Side-chain replacements in a minibinder against a Sphingomonas response regulator

The target is a response regulator transcription factor from an unclassified Sphingomonas, possibly just one domain of it.

Target sequence: MAEFPERTVILIVEDEPFIRMAAVDLLAAEGRVILEAGNAEEALEVIAAEERIDLLFTDINMPGELDGLDLAGIAYRQQPDVKLIVTSGANKLADDEVPDHGLFISKPYSPHELTTLVAAKLGAPS

Starting binder: SEAERRLLERLLPAFRVVFKEFAARGDAVNMPMLPNARIRVFAANGNTEVVDVSGMSDEELKRGIREAFQRILSR

Modelled complex:
């Protein structure tokens, strides 16, 4: 049975452990379940195992065959209600490179930028 | 490698302590690890610095990370 209140499930995908740890610490909040993956393959296993992912927060540039934009596309096709945020430190993305339902944020992001963007995507400011 | 894993295990707790200090102030910083016992500290102002952490004690790791963030934020 669902725990009460209904929990928000966030999957953070980042291969760099310090960057991943920072994102987890910034997004940790009451009512949230934070899941982690170090690459797209691990992330897909998590997505397959979870009934619902509310937000996918993924780095673009990751080692392996799939990058973060590939992952975002697959996640959206598997769970069309998922919200998407894509992040990168190496490049500034043009708007047309962000998945249809996703937003882009450059690294490093401030706590305010990240928490504000996440709240906006989840639609639950207070 | 085993040496990189051991260094990572020491760096992560040091980073977490320092990161929470800077995040509480609203600063946008981070520090990915580089090969050869180095870290790259970043700030949203676009400044960056590479720090060699080889041979540092746990206390020196925290101080080194903190001072590096302070330097790049003050520039």

All structures and outcomes here are computed rather than measured, with each effect judged by comparing predicted interfaces.

The first variant changes the binder's aspartate 27 to histidine and methionine 31 to glutamine. In the parent, meaning the best design so far, Asp27 grazes the target's Pro111 from a loop, and Met31, on the first strand, rests against the target's Phe18. The interface is predicted to become much weaker. The variant has no reliable placement on the target, so there are no new contacts to inspect, and neither replacement can be blamed alone.

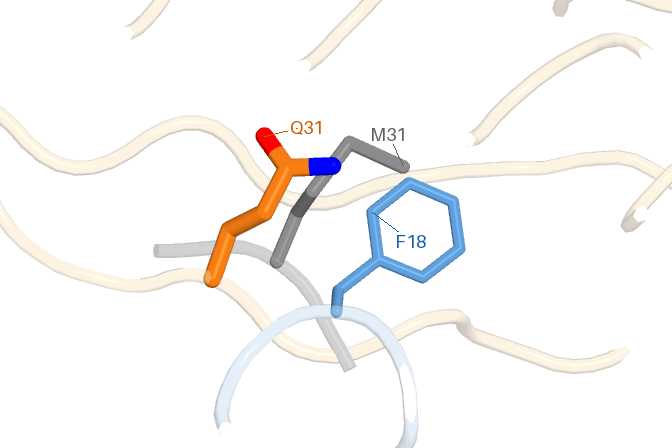
Methionine 31 to glutamine beside the target's Phe18, with the old side chain gray, the new one orange and target residues blue. These views use one predicted model apiece and draw its polar contacts as dashes; only those that persist from model to model count as bonds in the text.

Next come lysine 20 to arginine and methionine 31 to leucine. Lys20, on the first helix, only brushes the target's Asp25, while Met31 lies against Phe18. This pair sharply reduces predicted binding. Yet Arg20 forms a salt bridge with Asp25, and Leu31 still meets Phe18. The contacts don't explain the loss, though branched leucine may fit the ring less well than flexible methionine.

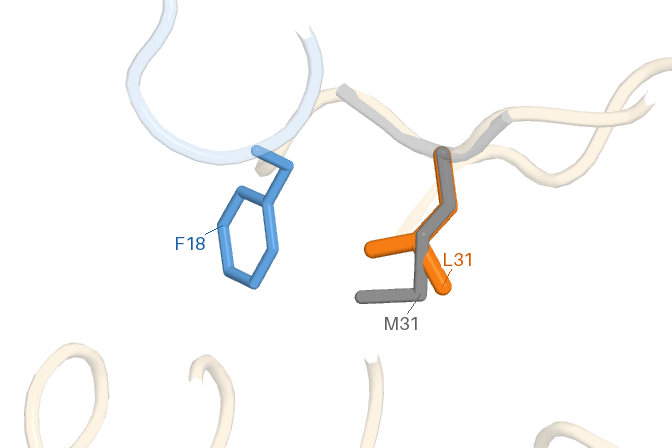
Methionine 31 to leucine, with the target's Phe18.

Leucine 8 to isoleucine is then paired with methionine 31 to tyrosine. Leu8 covers the target's Pro17 and Phe18 from the first helix, so both old residues share the same aromatic partner. The result is probably a far worse binder, with no dependable pose. A shifted branch point and a bulky ring could each disturb the fit around Phe18.

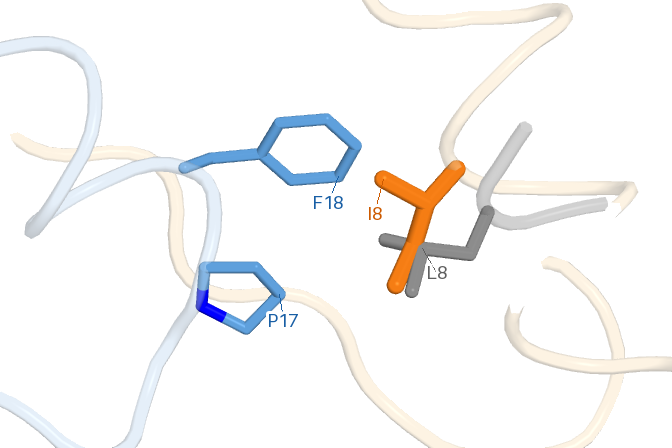
Leucine 8 to isoleucine, with the target's Pro17 and Phe18.

Methionine 31 to glutamine is now tested alone, again at the contact with Phe18. This variant is predicted to bind far more weakly than the parent. Gln31 only skims the target's Glu16, Phe18 and Ile19. The binder's Val29 picks up the target's Pro108, but its Phe15 loses the target's Ala22 and its Ala28 loses Ser110. Glutamine is about as long as methionine, so the likely trouble is a polar amide on a hydrophobic surface.

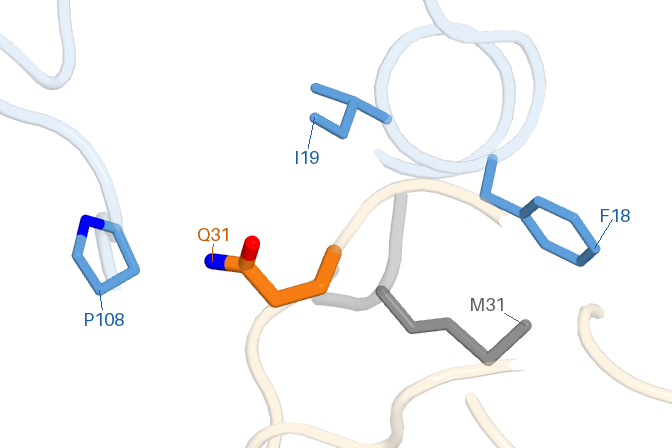
Methionine 31 to glutamine, with the target's Phe18, Ile19 and Pro108.

Arginine 16 to asparagine alters a first-helix residue that lies along the target's Met21 and makes a salt bridge with Asp25. In short, binding is likely much worse, and no convincing complex emerges. Asparagine is short and neutral, so it presumably supplies neither the charge for Asp25 nor the aliphatic stem for Met21.

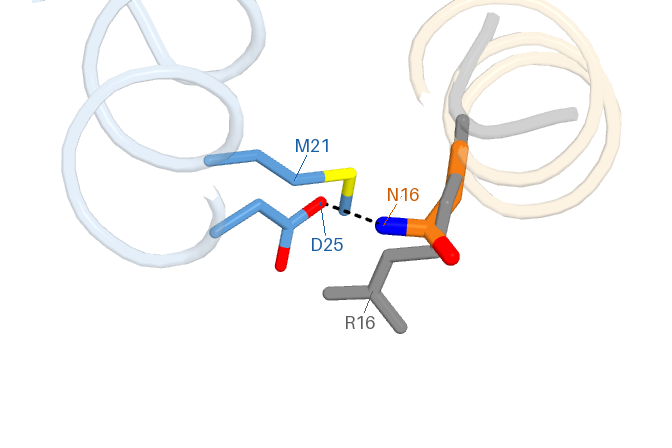
Arginine 16 to asparagine, with the target's Met21 and Asp25.

The next variant combines phenylalanine 19 to leucine with proline 32 to phenylalanine. The binder's Phe19 spans the target's Ala22 and Leu26, and Pro32, on the first strand, sits against Glu16. Predicted binding rises, and this becomes the parent. Leu19 retains only Ala22, Phe32 stays against Glu16, and the binder's Ala44 gains Pro108, although its Met33 loses a backbone hydrogen bond to Glu16. Proline suits strands poorly, so removing it may help, but the two effects cannot be separated.

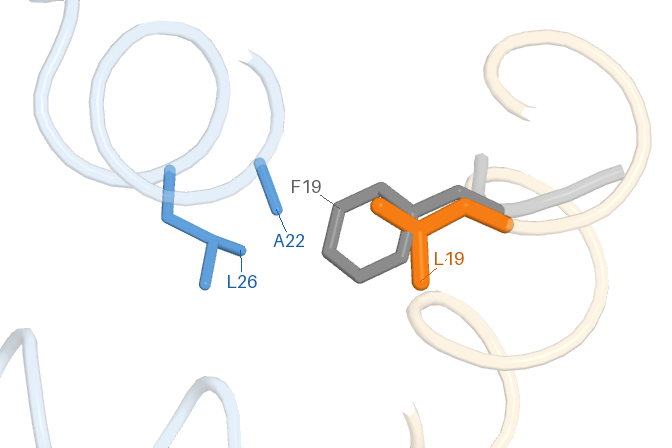
Phenylalanine 19 to leucine, with the target's Ala22 and Leu26.

Four replacements follow: glutamate 9 to arginine, alanine 23 to glutamate, aspartate 27 to isoleucine and isoleucine 39 to leucine. Ala23 and Asp27 lightly touch the target's Pro111, while the other two have no lasting partner on the target. The modelled interface becomes much weaker. Glu23 reaches the target's Leu26 and Pro111, Ile27 remains marginal, and Met33 comes off Phe18. Both a carboxylate against nonpolar residues and thinner cover on Phe18 could be costly.

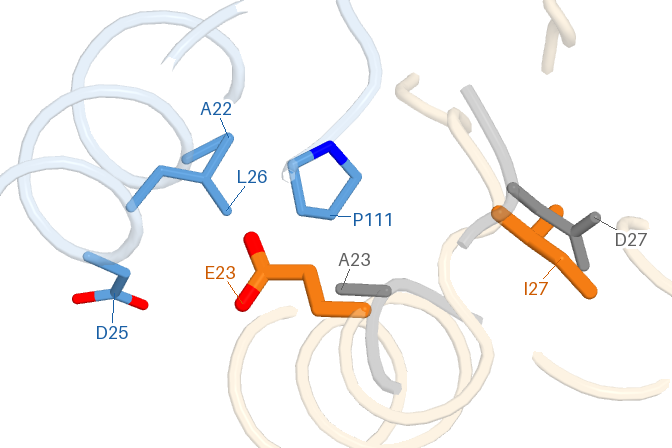
Alanine 23 to glutamate and aspartate 27 to isoleucine, with the target's Ala22, Asp25, Leu26 and Pro111.

Another variant takes arginine 16 to lysine, leucine 19 to valine, phenylalanine 42 to glutamine and alanine 44 to serine. Arg16 holds the target's Met21 and Asp25, Leu19 meets Ala22, and both Phe42, on the second strand, and Ala44 lean on Pro108. The effect on predicted binding is a large reduction, leaving the binder's position uncertain. Lysine keeps the charge, but every side chain here becomes smaller or more polar, which may erode several contacts at once.

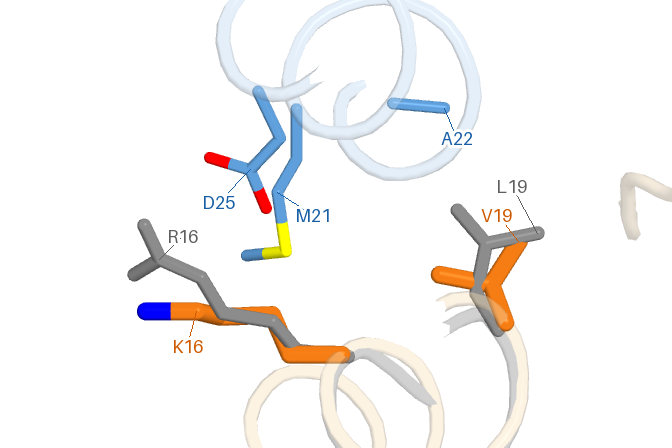
Arginine 16 to lysine and leucine 19 to valine, laid onto the parent's pose, with the target's Met21, Ala22 and Asp25.

Then come phenylalanine 15 to leucine, alanine 23 to glutamate, aspartate 27 to glutamate and phenylalanine 32 to tryptophan. The binder's Phe15 bridges the target's Phe18 and Ala22, Ala23 and Asp27 sit at the edge of Pro111, and Phe32 adjoins Glu16. This is probably a much poorer binder, and it finds no settled pose. Giving up the aromatic pairing with Phe18 is one plausible cause among several.

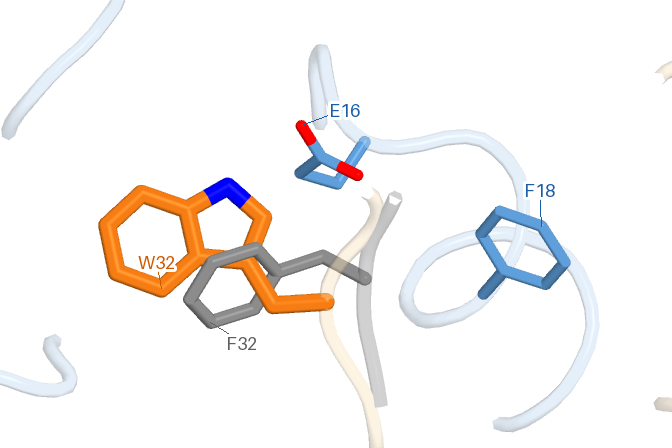
Phenylalanine 32 to tryptophan, laid onto the parent's pose, with the target's Glu16 and Phe18.

Methionine 31 to glutamine is tried on the current parent, where Met31 still contacts the target's Phe18. The variant is expected to bind far more weakly, and cannot be placed with any assurance. Seeing the same single replacement fail in two backgrounds strengthens the inference that this site needs a nonpolar side chain.

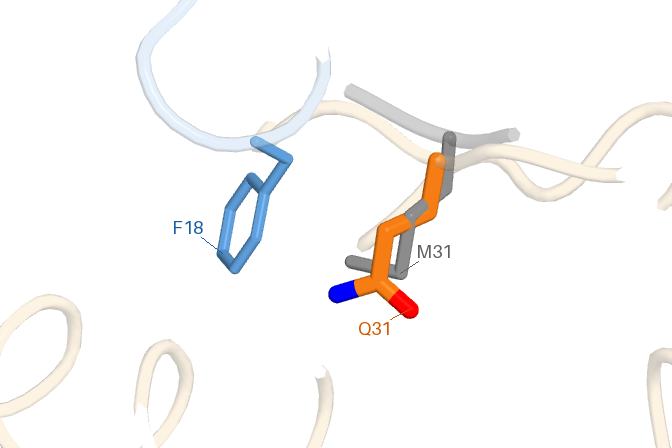
Methionine 31 to glutamine, with the target's Phe18.

Glycine 26 to aspartate adds a side chain in a binder loop that passes just within reach of the target's Ser110 and Pro111. The upshot is likely better binding, and the replacement is carried forward. Asp26 hydrogen bonds to Ser110 and to the backbone of the target's His112, and also nestles against that histidine. The target begins a helix here, and an aspartate is well suited to capping the free backbone amides of a first turn, which probably explains the gain.

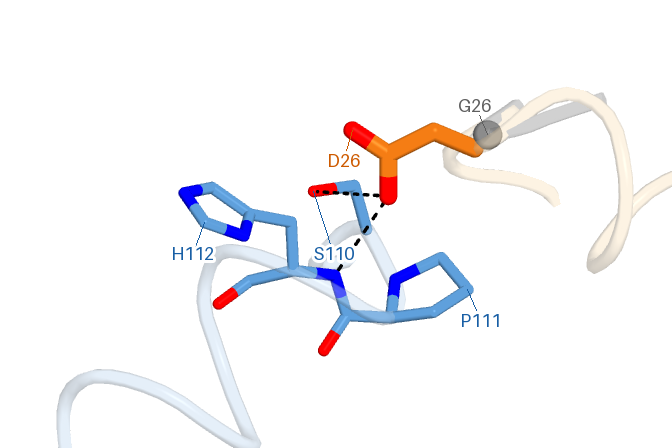
Glycine 26 to aspartate, with the target's Ser110, Pro111 and His112.

Leucine 11 to phenylalanine enlarges another first-helix residue that touches the target's Phe18. Predicted binding drops. Phe11 keeps that contact, the binder's Ile39 joins it, and Met33 recovers its backbone bond to Glu16. However, the binder's Leu12 loses Pro17 and its Phe15 loses Ala22, suggesting that the larger ring nudges the helix out of its seat.

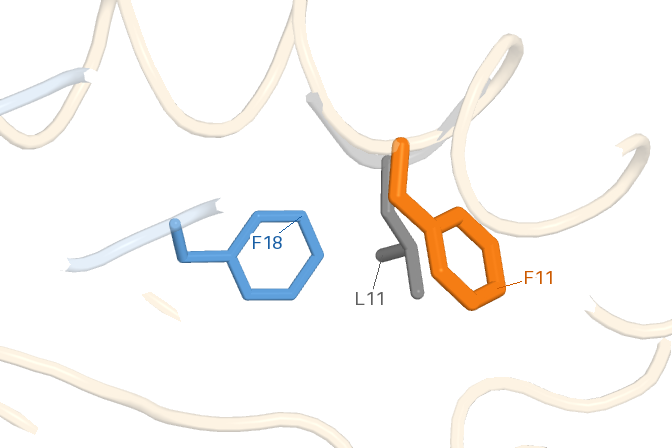
Leucine 11 to phenylalanine, with the target's Phe18.

The next set is aspartate 27 to leucine, methionine 31 to isoleucine, phenylalanine 32 to serine and asparagine 36 to aspartate. Asp27 skirts the target's Ser110 and Pro111, Met31 and Phe32 contact Phe18 and Glu16 respectively, and Asn36 has no steady partner there. The interface is predicted to weaken. Ile31 and Ser32 keep those partners and Leu27 grazes Pro111, but Phe15 slips off Ala22 and Met33 off Phe18. As with leucine at 31, hydrophobicity alone may not be enough, though the other replacements cloud the comparison.

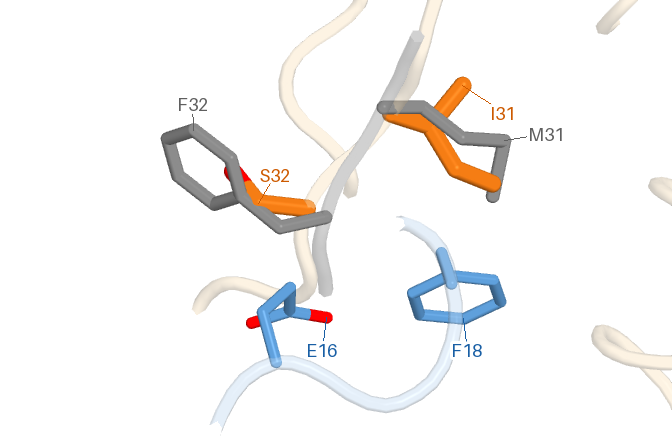
Methionine 31 to isoleucine and phenylalanine 32 to serine, with the target's Glu16 and Phe18.

Leucine 8 to valine, leucine 11 to phenylalanine, leucine 12 to valine and alanine 28 to glycine are made together. The three leucines gather on the target's Phe18, with Leu8 also reaching Pro17 and Leu12 both Pro17 and Met21. Ala28 rests on the target's Tyr109 and Ser110. The combination greatly reduces modelled binding. Val8 and Phe11 keep their partners, but Val12 retains only Phe18, and Gly28 hardly engages the target. Met33 regains its bond to Glu16, and the binder's Phe42 and Ala44 reach Ile19 and Ser110 respectively, apparently too little to offset the lost packing.

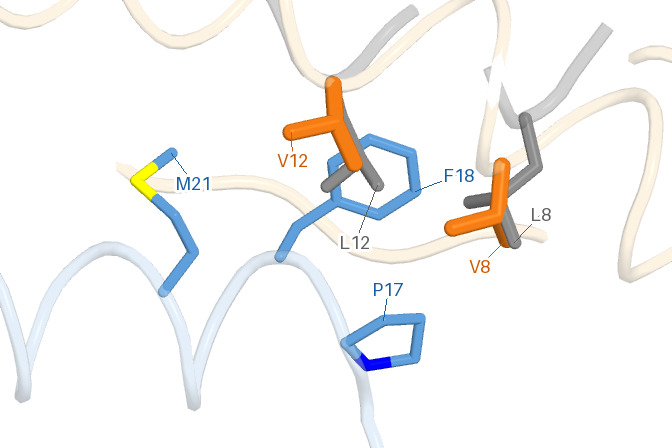
Leucine 12 to valine and leucine 8 to valine, with the target's Pro17, Phe18 and Met21.

Next are leucine 11 to alanine, leucine 12 to aspartate, alanine 23 to arginine and alanine 44 to glutamate. Both leucines help enclose the target's Phe18, Ala23 brushes Pro111, and Ala44 sits on Pro108. The prediction is a far worse binder with no trustworthy pose. Trimming one leucine and charging the other would be expected to spoil the hydrophobic patch, whatever the other two replacements do.

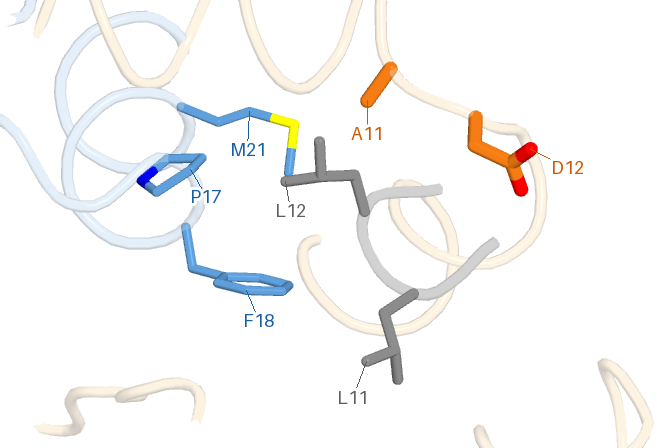
Leucine 12 to aspartate and leucine 11 to alanine, laid onto the parent's pose, with the target's Pro17, Phe18 and Met21.

A further variant has leucine 12 to valine, arginine 16 to lysine, alanine 28 to methionine and alanine 43 to serine. Leu12 and Arg16 share the target's Met21 alongside their other contacts, Ala28 meets Tyr109 and Ser110, and Ala43 just reaches Pro108. This binder is predicted to bind much more weakly than the parent, and its docking is unresolved. The shorter helix residues may uncover Met21, and methionine may be too large for the space at 28.

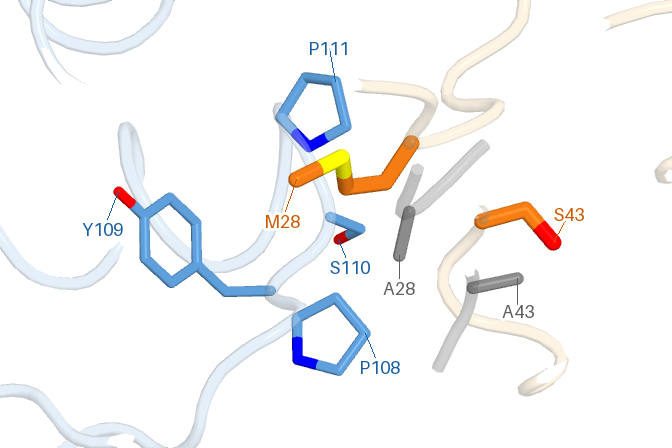
Alanine 28 to methionine and alanine 43 to serine, with the target's Pro108, Tyr109, Ser110 and Pro111.

Now come leucine 19 to phenylalanine, aspartate 27 to histidine, phenylalanine 32 to glutamate and leucine 61 to glutamine. Leu19 contacts the target's Ala22, Asp27 skims Ser110 and Pro111, Phe32 lies against Glu16, and Leu61, on the second helix, makes no sustained target contact. Binding is likely better, and all four are kept. The restored Phe19 reaches the target's Leu26 again, and Met33 recovers its backbone bond to Glu16, although Asp26 loses its bond to Ser110. His27 stays peripheral, and Glu32 remains against Glu16 despite the like charge. Fuller packing at 19 may contribute, but no replacement is isolated.

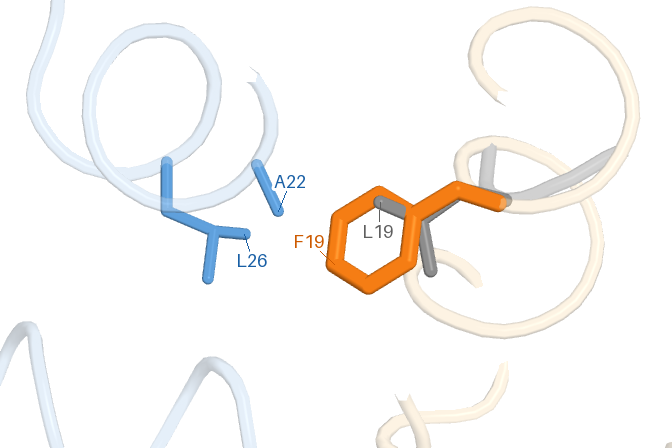
Leucine 19 to phenylalanine, with the target's Ala22 and Leu26.

Asparagine 30 to isoleucine and glutamate 32 to isoleucine both alter the first strand, where Asn30 touches the target's Ile19 and Glu32 its Glu16. Predicted binding falls. Ile30 spreads across the target's Ile19, Lys107 and Pro108, and Ile32 stays on Glu16. The binder's Ala28 gains Pro108 while its Phe42 loses it, so Ile30 may displace a useful contact instead of adding to it.

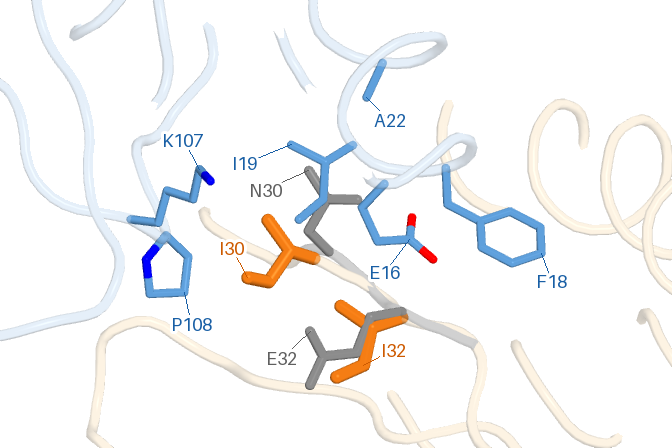
Asparagine 30 to isoleucine and glutamate 32 to isoleucine, with the target's Glu16, Phe18, Ile19, Ala22, Lys107 and Pro108.

The best design overall differs from the start by glycine 26 to aspartate, aspartate 27 to histidine, proline 32 to glutamate and leucine 61 to glutamine. It has a well-defined modelled interface and is predicted to bind far better than the starting binder.

Final binder: SEAERRLLERLLPAFRVVFKEFAARDHAVNMEMLPNARIRVFAANGNTEVVDVSGMSDEEQKRGIREAFQRILSR

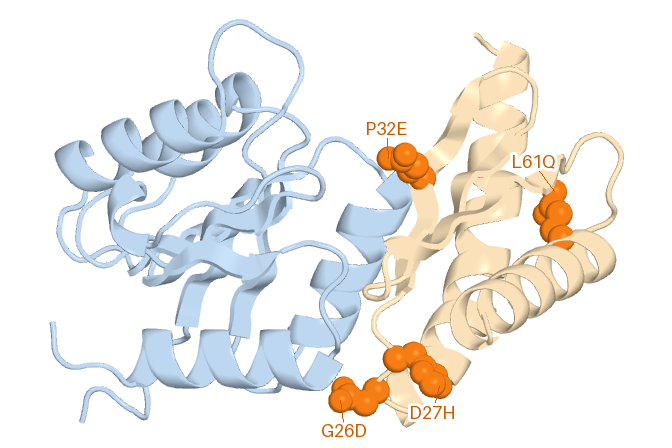
The whole final complex, with the target pale blue, the binder pale orange and side chains that differ from the start as orange spheres.

The predictions favor a closely fitted hydrophobic collar around the target's Phe18, built from the binder's Leu8, Leu11, Leu12, Phe15, Met31 and Met33. Glutamine at 31 and phenylalanine at 11 each hurt on their own, and no variant that replaces Met31 does well. Along the same target helix, the models prefer the long, positive Arg16 for Met21 and Asp25, and a sizeable nonpolar residue at binder position 19, phenylalanine in the best design, for Ala22 and Leu26.

Across the target's Pro108 to His112, they favor the binder's Phe42 against Pro108, a small alanine at 28, and an aspartate at 26 to accept a backbone hydrogen bond. Of these, only the aspartate is tested alone. Asn30 remains the preferred partner for the target's Ile19, while binder positions 27 and 32 appear more tolerant. The things to avoid are polar or shortened side chains around Phe18, a short neutral residue at 16, and extra bulk that buys one contact by displacing others.